# Antibody Fv substitutions against general transcription factor 3C polypeptide 5-like

Target sequence (general transcription factor 3C polypeptide 5-like, possibly one domain): MEPVLAIGFDIKEIPKKVNWEEYIPQDSDQWESQMVVSRMFDERPIWPKDSLTERLIDKGLSFSHGMLRRLLSRISYYFSSGPFLRFWIKKGYDPRKDPGSRM

Starting Fv, heavy (HC) and light (LC) chains each numbered sequentially: VH: EVQLVESGGGVVQPGGSLRLSCVASGFTFSKYGMNWVRQAPGKGLEWVAFVSFNGNKKYYAESVRGRFTISRDDSKNTVFLQMDSLRPEDTAIYYCAKQVNANGPGSALFGLDHWGQGTLVTVSS VL: QSALTQPASVSGSPGQSITISCTGTTSDVVLLMFVSWYQQHPGKAPKAIIFDVNKRLSGISNRFSGSKFGNTASLTISGLQAEDEADYYCAAGRLNGPMLFGGGTKVTVL

The predicted pose of the binder on its target:
Amino acid sequence: MEPVLAIGFDIKEIPKKVNWEEYIPQDSDQWESQMVVSRMFDERPIWPKDSLTERLIDKGLSFSHGMLRRLLSRISYYFSSGPFLRFWIKKGYDPRKDPGSRM
Amino acid sequence: EVQLVESGGGVVQPGGSLRLSCVASGFTFSKYGMNWVRQAPGKGLEWVAFVSFNGNKKYYAESVRGRFTISRDDSKNTVFLQMDSLRPEDTAIYYCAKQVNANGPGSALFGLDHWGQGTLVTVSS
Amino acid sequence: QSALTQPASVSGSPGQSITISCTGTTSDVVLLMFVSWYQQHPGKAPKAIIFDVNKRLSGISNRFSGSKFGNTASLTISGLQAEDEADYYCAAGRLNGPMLFGGGTKVTVL
Repeated sequence: MEPVLAIGFDIKEIPKKVNWEEYIPQDSDQWESQMVVSRMFDERPIWPKDSLTERLIDKGLSFSHGMLRRLLSRISYYFSSGPFLRFWIKKGYDPRKDPGSRM
Repeated sequence: EVQLVESGGGVVQPGGSLRLSCVASGFTFSKYGMNWVRQAPGKGLEWVAFVSFNGNKKYYAESVRGRFTISRDDSKNTVFLQMDSLRPEDTAIYYCAKQVNANGPGSALFGLDHWGQGTLVTVSS
Repeated sequence: QSALTQPASVSGSPGQSITISCTGTTSDVVLLMFVSWYQQHPGKAPKAIIFDVNKRLSGISNRFSGSKFGNTASLTISGLQAEDEADYYCAAGRLNGPMLFGGGTKVTVL
């Protein structure tokens, strides 16, 4: 499993959406976990890292650090610097181009 | 047209056994998880069991664990519920229901988009 | 005790809007992001109306809508009609585990 993709804040092109369903067996325990995390990003395309973790715990979902990172690596990326430094960001979404993302 | 037809209900004494069948048509059966849901007379809905599309995952309500077994036979488009050690509280209409397959057909998380008419199971002395 | 709590009954007059709540209990082990809603008329099998919080099934009137806020999912019926009188159930699953139904809500049209 690859680590979550980090990109420089000045990089113009952000990571494209990936169809993770092609890589995970549909009947695996990981598939359901991946779907939950994916759905959180459908509801909100950018998450403060602590808020995402807190939300999962509130739902009774306690993933190990390594497991959560693997799930995130398929759906999200982060900037290595700049105003969004501590955020998980949905692949395909660019918060630098959305004034609402700073709220 | 999706259709689900349950059968195998009947009257049985406590401790007895019954096997319910649900024959499906109108969709590619092997791609969908299937569920049994029951409703005691005058009561609400109670989920009973789930089997994944390929049969590899099975989940049961705590009230039936160890007594009921769900299975499927894709060659007959049929899901089964083997009910052993029946108790009076198992008395209910038993519905077969198809999992809606939005993005992951092997998961128990998704809703039940089509339901059969139900088959009545009565457990009494 | 059910992990999903619904009011026992809700009533409204024709043309009004009503809302049925579905709340996770103190231990929210069910995933309301996948909540589904079912309508059941007396003597009939349940019929799916909404899945995944707010996605209506084909053929379901747009008077039915769903939403979720915090640990509560809601079904709203606008423009209430006599045929909406029925029992309504929410359901949600656990990760790699069972599905659970709420206790049901009887809707009465006055």

All structures and binding outcomes here are predictions, not measurements.

## Round 1: LC L31P

LC L31P is predicted to diminish binding. In CDR-L1, LC Leu31 rests against the target's Leu61, whereas the variant has no reliable placement. Proline may shrink this hydrophobic contact or distort the loop.

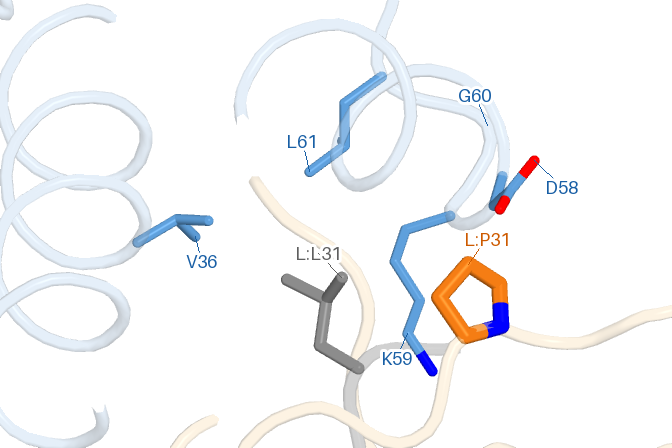
LC L31P laid onto the earlier pose near target Val36, Lys59 and Leu61, with the old side chain gray, the new one orange and target residues blue. Here and below, any dashes link polar atoms that lie close in one sampled model; the text goes by what most predictions agree on, which may be fewer bonds.

## Round 2: LC V29E

LC V29E brings a large predicted gain and is carried forward. In CDR-L1, LC Val29 only grazes target Lys59, but glutamate forms a salt bridge with Arg55, probably suiting this basic helix better. LC Val30 gains contacts with target Met40 and Arg55, and the like-charge approach of LC Lys68 to Arg55 disappears.

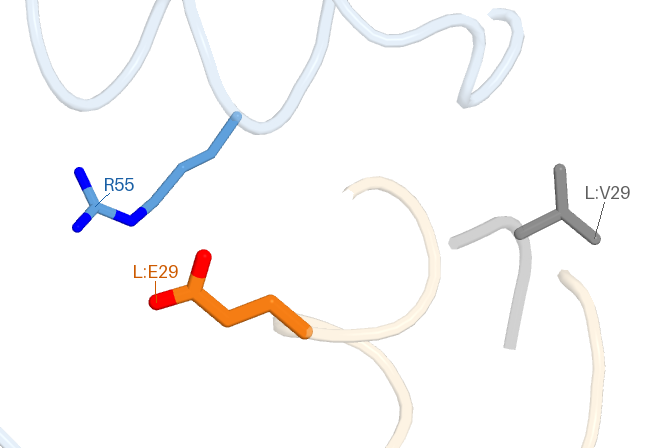
LC V29E beside target Arg55, with the old binder laid onto the new pose.

## Round 3: HC Y59D, LC E29Y

With HC Y59D and LC E29Y, the modelled interface deteriorates sharply. No dependable pose emerges. Tyrosine cannot keep LC Glu29's salt bridge to target Arg55, and HC Asp59 puts negative charge in CDR-H2 near target Asp29 and Glu32. Either could be responsible.

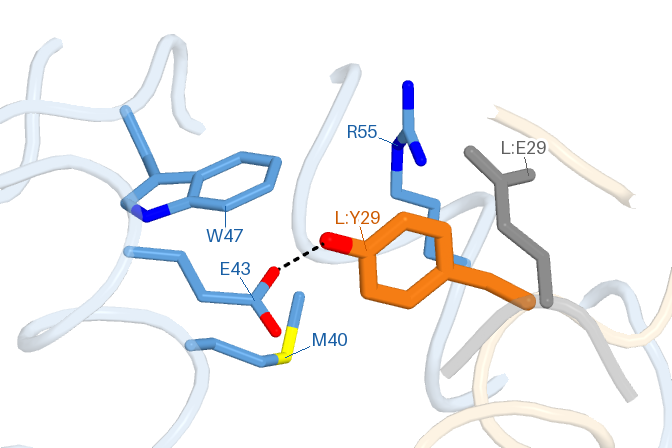
LC E29Y with target Met40, Glu43, Trp47 and Arg55.

## Round 4: LC E29V, V30G, M33F

Combining LC E29V, V30G and M33F gives a large predicted loss. The binding position becomes uncertain. These CDR-L1 substitutions remove the charge paired with target Arg55, delete the valine side chain touching Met40, Arg55, Leu56 and Leu61, and replace a flexible methionine against Arg39, Met40 and Glu43 with a rigid ring. Their effects are not separated here.

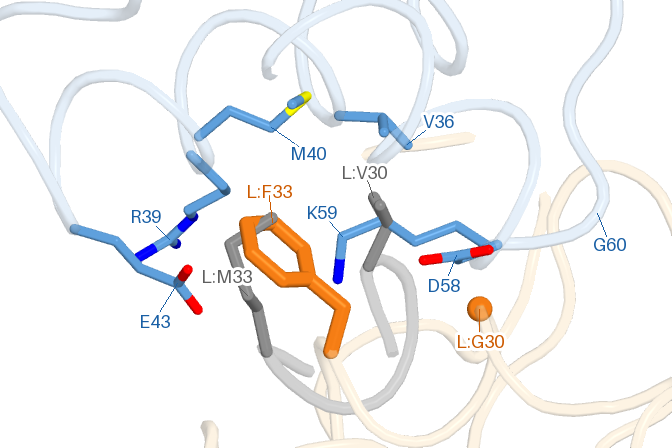
LC M33F and V30G with target Val36, Arg39, Met40, Glu43 and Lys59.

## Round 5: HC G106E, LC R94N, N96I

HC G106E with LC R94N and N96I is predicted to diminish binding greatly. The variant has no settled pose. In CDR-L3, LC Asn96 hydrogen-bonds to the backbone of target Asp29, which an isoleucine side chain cannot do. The other substitutions add an acid and remove a base near target Glu32, plausibly worsening the charge match.

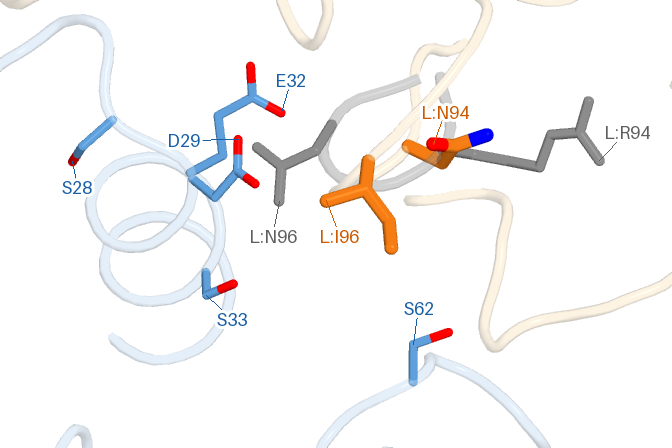
LC N96I and R94N laid onto the earlier pose near target Asp29, Glu32 and Ser33.

## Round 6: HC P105F, LC M33F

HC P105F plus LC M33F produces a steep predicted loss. In CDR-H3, HC Pro105 lies against target Trp31, while LC Met33 lies along the Arg39 helix. With no trustworthy placement for the variant, crowding by either new ring is only a possibility.

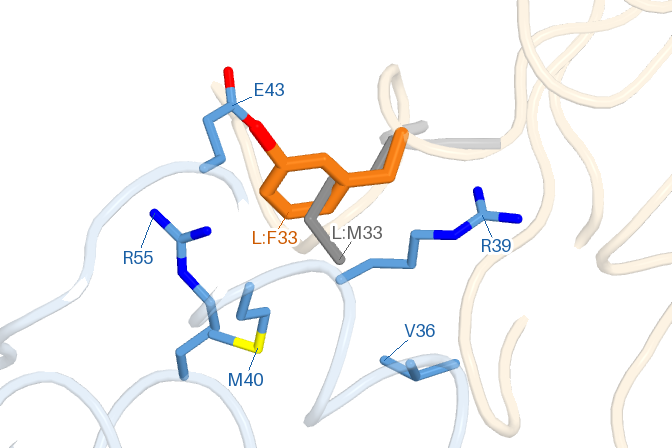
LC M33F with target Val36, Arg39, Met40, Glu43 and Arg55.

## Round 7: HC N103K

After HC N103K alone, the modelled interface deteriorates severely. This CDR-H3 asparagine hydrogen-bonds to target Gln26 through its own backbone, and the variant's pose is unresolved. Lysine could in principle make the same bond, so the contacts do not explain the result.

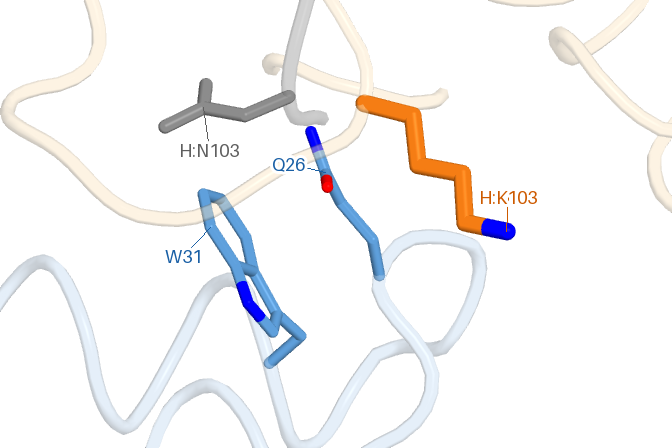
HC N103K with target Gln26 and Trp31.

## Round 8: HC P105L, LC M33K

Pairing HC P105L with LC M33K is predicted to diminish binding substantially. No credible pose remains. Losing the proline against target Trp31 may loosen CDR-H3, while LC Lys33 would bring positive charge beside target Arg39, although Glu43 is also close.

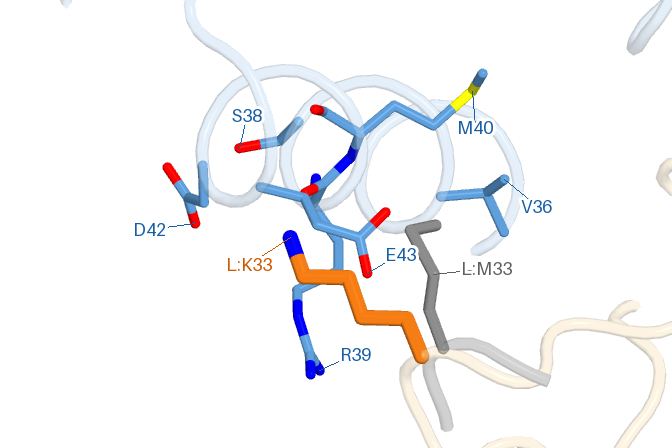
LC M33K laid onto the earlier pose near target Arg39, Met40, Asp42 and Glu43.

## Round 9: HC N54S, LC M33L

The modelled interface improves with HC N54S and LC M33L, and both are kept. In CDR-H2, serine preserves asparagine's hydrogen bond to target Asp27. LC Leu33 retains methionine's contacts with target Arg39, Met40 and Glu43, including its backbone bond to Arg39. LC Asp52 and Asn96 lose some contacts, so the source of the gain is unclear.

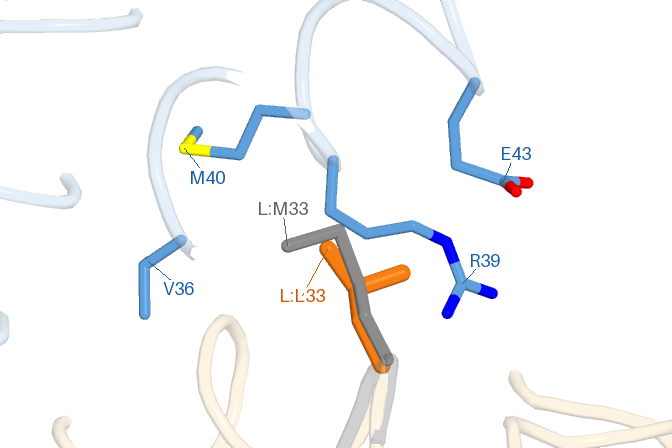
LC M33L with target Val36, Arg39, Met40 and Glu43.

## Round 10: LC L33F

LC L33F causes a large predicted loss against the best design so far. Leucine's fit along target Arg39, Met40 and Glu43 gives way to an uncertain pose. Phenylalanine is isolated here, and the site seems to suit an aliphatic chain such as leucine or methionine better than a broad ring.

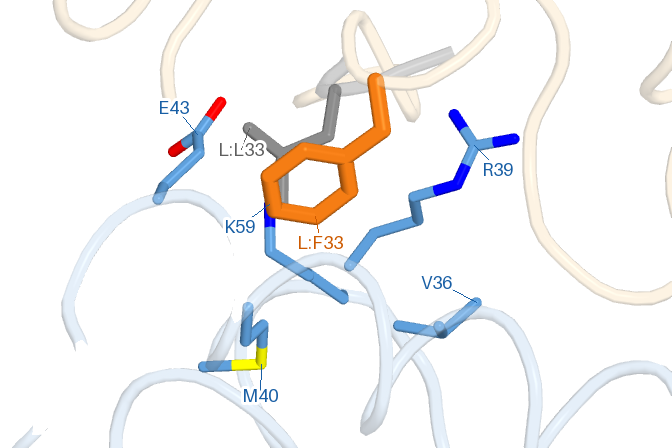
LC L33F with target Val36, Arg39, Met40 and Glu43.

## Round 11: HC Q99N, A108P, F110G

Together, HC Q99N, A108P and F110G are predicted to boost binding, and all are carried forward. None of the new CDR-H3 residues touches the target consistently, and HC Phe110's contact with target Met35 is gone.

However, the backbones of HC Gly106 and Ser107 now hydrogen-bond to target Glu32, and LC Asn96 regains its bond to Asp29. HC Asn56 and Asn103 lose bonds to target Asp27 and Gln26, respectively. A reshaped loop may explain the gain, though no single substitution can be credited.

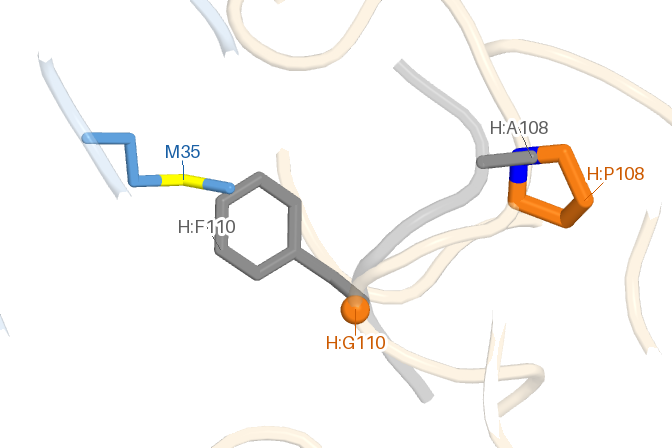
HC F110G and A108P with target Met35.

## Round 12: HC F53Y, S107Q

HC F53Y with S107Q yields a predicted loss. In CDR-H2, HC Phe53 sits against target Gln26 and Asp27, whereas tyrosine only brushes Gln26. HC Gln107 loses serine's side-chain and backbone bonds to target Glu32, perhaps because it is too long. New contacts from HC Lys57 and Leu109 apparently do not compensate.

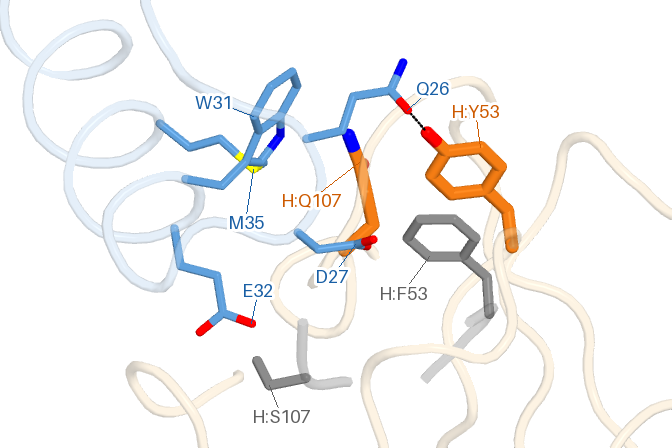
HC F53Y and S107Q with target Gln26, Asp27, Trp31 and Glu32.

## Round 13: HC S107N, LC V53I

Under HC S107N and LC V53I, the modelled interface deteriorates drastically. The variant cannot be placed reliably. LC Val53, in CDR-L2, has only marginal contact with target Arg39, so disturbing HC Ser107's bonds to Glu32 is the likelier, though unproven, cause.

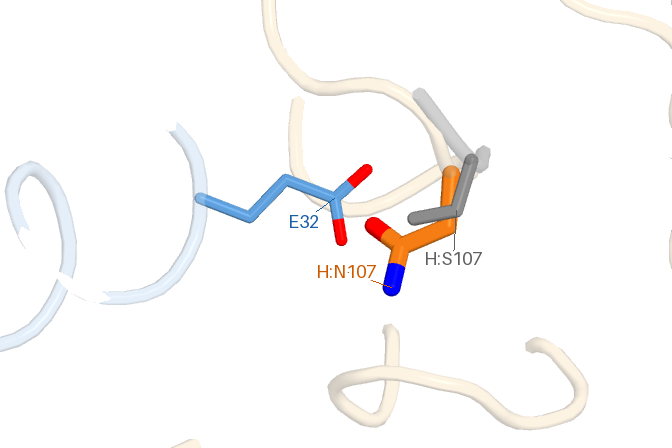
HC S107N beside target Glu32.

## Round 14: LC E29Q, N96Q

A large predicted loss follows LC E29Q and N96Q. The pose is again uncertain. Glutamine keeps LC Glu29's shape but lacks the charge for its salt bridges, now with both target Arg55 and Lys59. At LC position 96, a longer amide may misalign the bond to target Asp29's backbone.

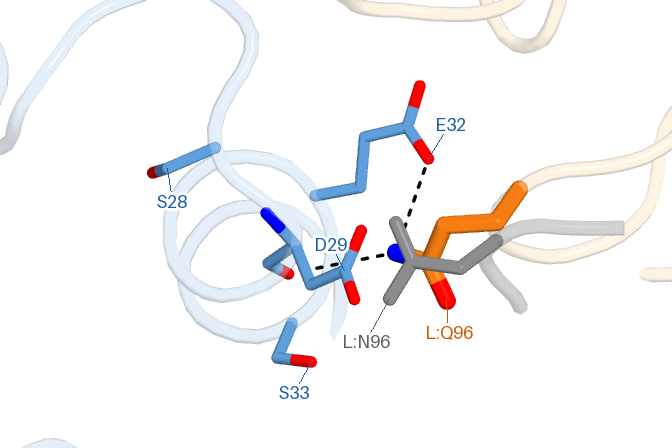
LC N96Q with target Ser28, Asp29, Glu32 and Ser33.

## Round 15: HC F53A, G104P, LC D52E

HC F53A and G104P with LC D52E are predicted to diminish binding. HC Ala53 loses the ring's contacts with target Gln26 and Asp27, and HC Pro104, like the glycine before it, hardly reaches the target. In CDR-L2, LC Glu52 keeps the salt bridge to target Arg39 but loses the backbone bond. HC Ser52 and Gly106 also lose hydrogen bonds, so the cost may be shared.

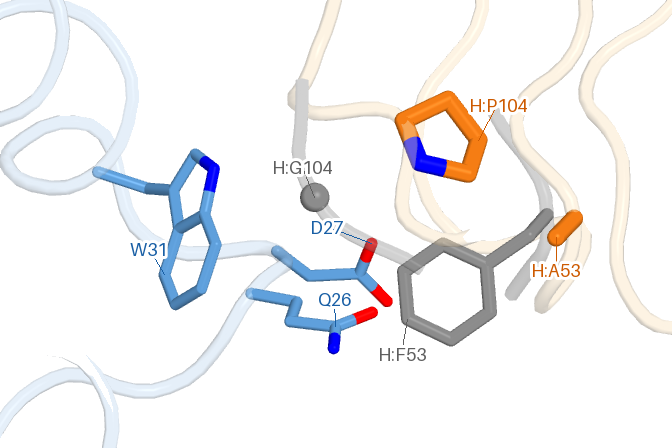
HC G104P and F53A with target Gln26, Asp27 and Trp31.

## Round 16: HC F53L, S54F, LC L95I

HC F53L, S54F and LC L95I leave predicted binding about level, and are not kept. HC Leu53 retains little contact, but HC Phe54 takes over against target Gln26 and Asp27, giving up serine's hydrogen bond. In CDR-L3, LC Ile95 keeps leucine's contacts with target Glu32 and Phe63 and adds Ser33 and Val36. Gains and losses may cancel.

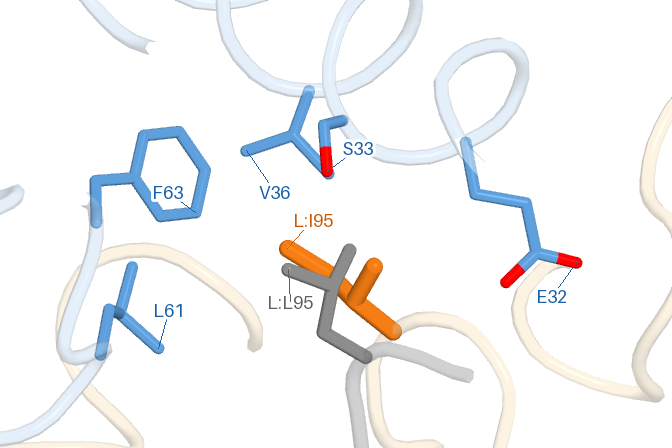
LC L95I with target Glu32, Ser33, Val36 and Phe63.

## Resulting design

The best design overall comes from round 11 and carries HC N54S, Q99N, A108P and F110G with LC V29E and M33L. It shows a large predicted gain over the start, with a moderately confident interface.

Final sequence: VH: EVQLVESGGGVVQPGGSLRLSCVASGFTFSKYGMNWVRQAPGKGLEWVAFVSFSGNKKYYAESVRGRFTISRDDSKNTVFLQMDSLRPEDTAIYYCAKNVNANGPGSPLGGLDHWGQGTLVTVSS VL: QSALTQPASVSGSPGQSITISCTGTTSDEVLLLFVSWYQQHPGKAPKAIIFDVNKRLSGISNRFSGSKFGNTASLTISGLQAEDEADYYCAAGRLNGPMLFGGGTKVTVL

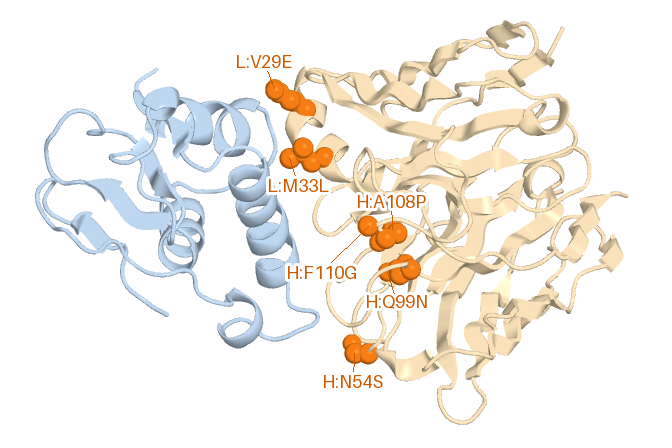
The final complex, with the target pale blue, the binder pale orange and side chains differing from the start as orange spheres.

## What this target wants

The predictions favor acids facing the target's basic residues: LC Glu29 for Arg55 and Lys59, and LC Asp52 for Arg39. They favor aliphatic side chains at LC 30, 31, 33 and 95, covering the target's Met40, Leu56, Leu61 and Phe63, with LC Phe34 against Met35 and Val36.

On the target's acidic stretch, the favored designs use short hydrogen-bonding residues: HC Ser52 and Ser54 for Asp27, and HC Ser107 and LC Asn96 around Glu32 and Asp29. HC Lys57 pairs with target Asp29, and a CDR-H2 phenylalanine covers Gln26 and Asp27.

The clearest substitutions to avoid are proline at LC 31, phenylalanine at LC 33 and lysine at HC 103. Neutralizing LC Glu29, replacing HC Pro105 or LC Asn96, and enlarging HC Ser107 also accompany predicted losses, but only in combinations, so that evidence is weaker.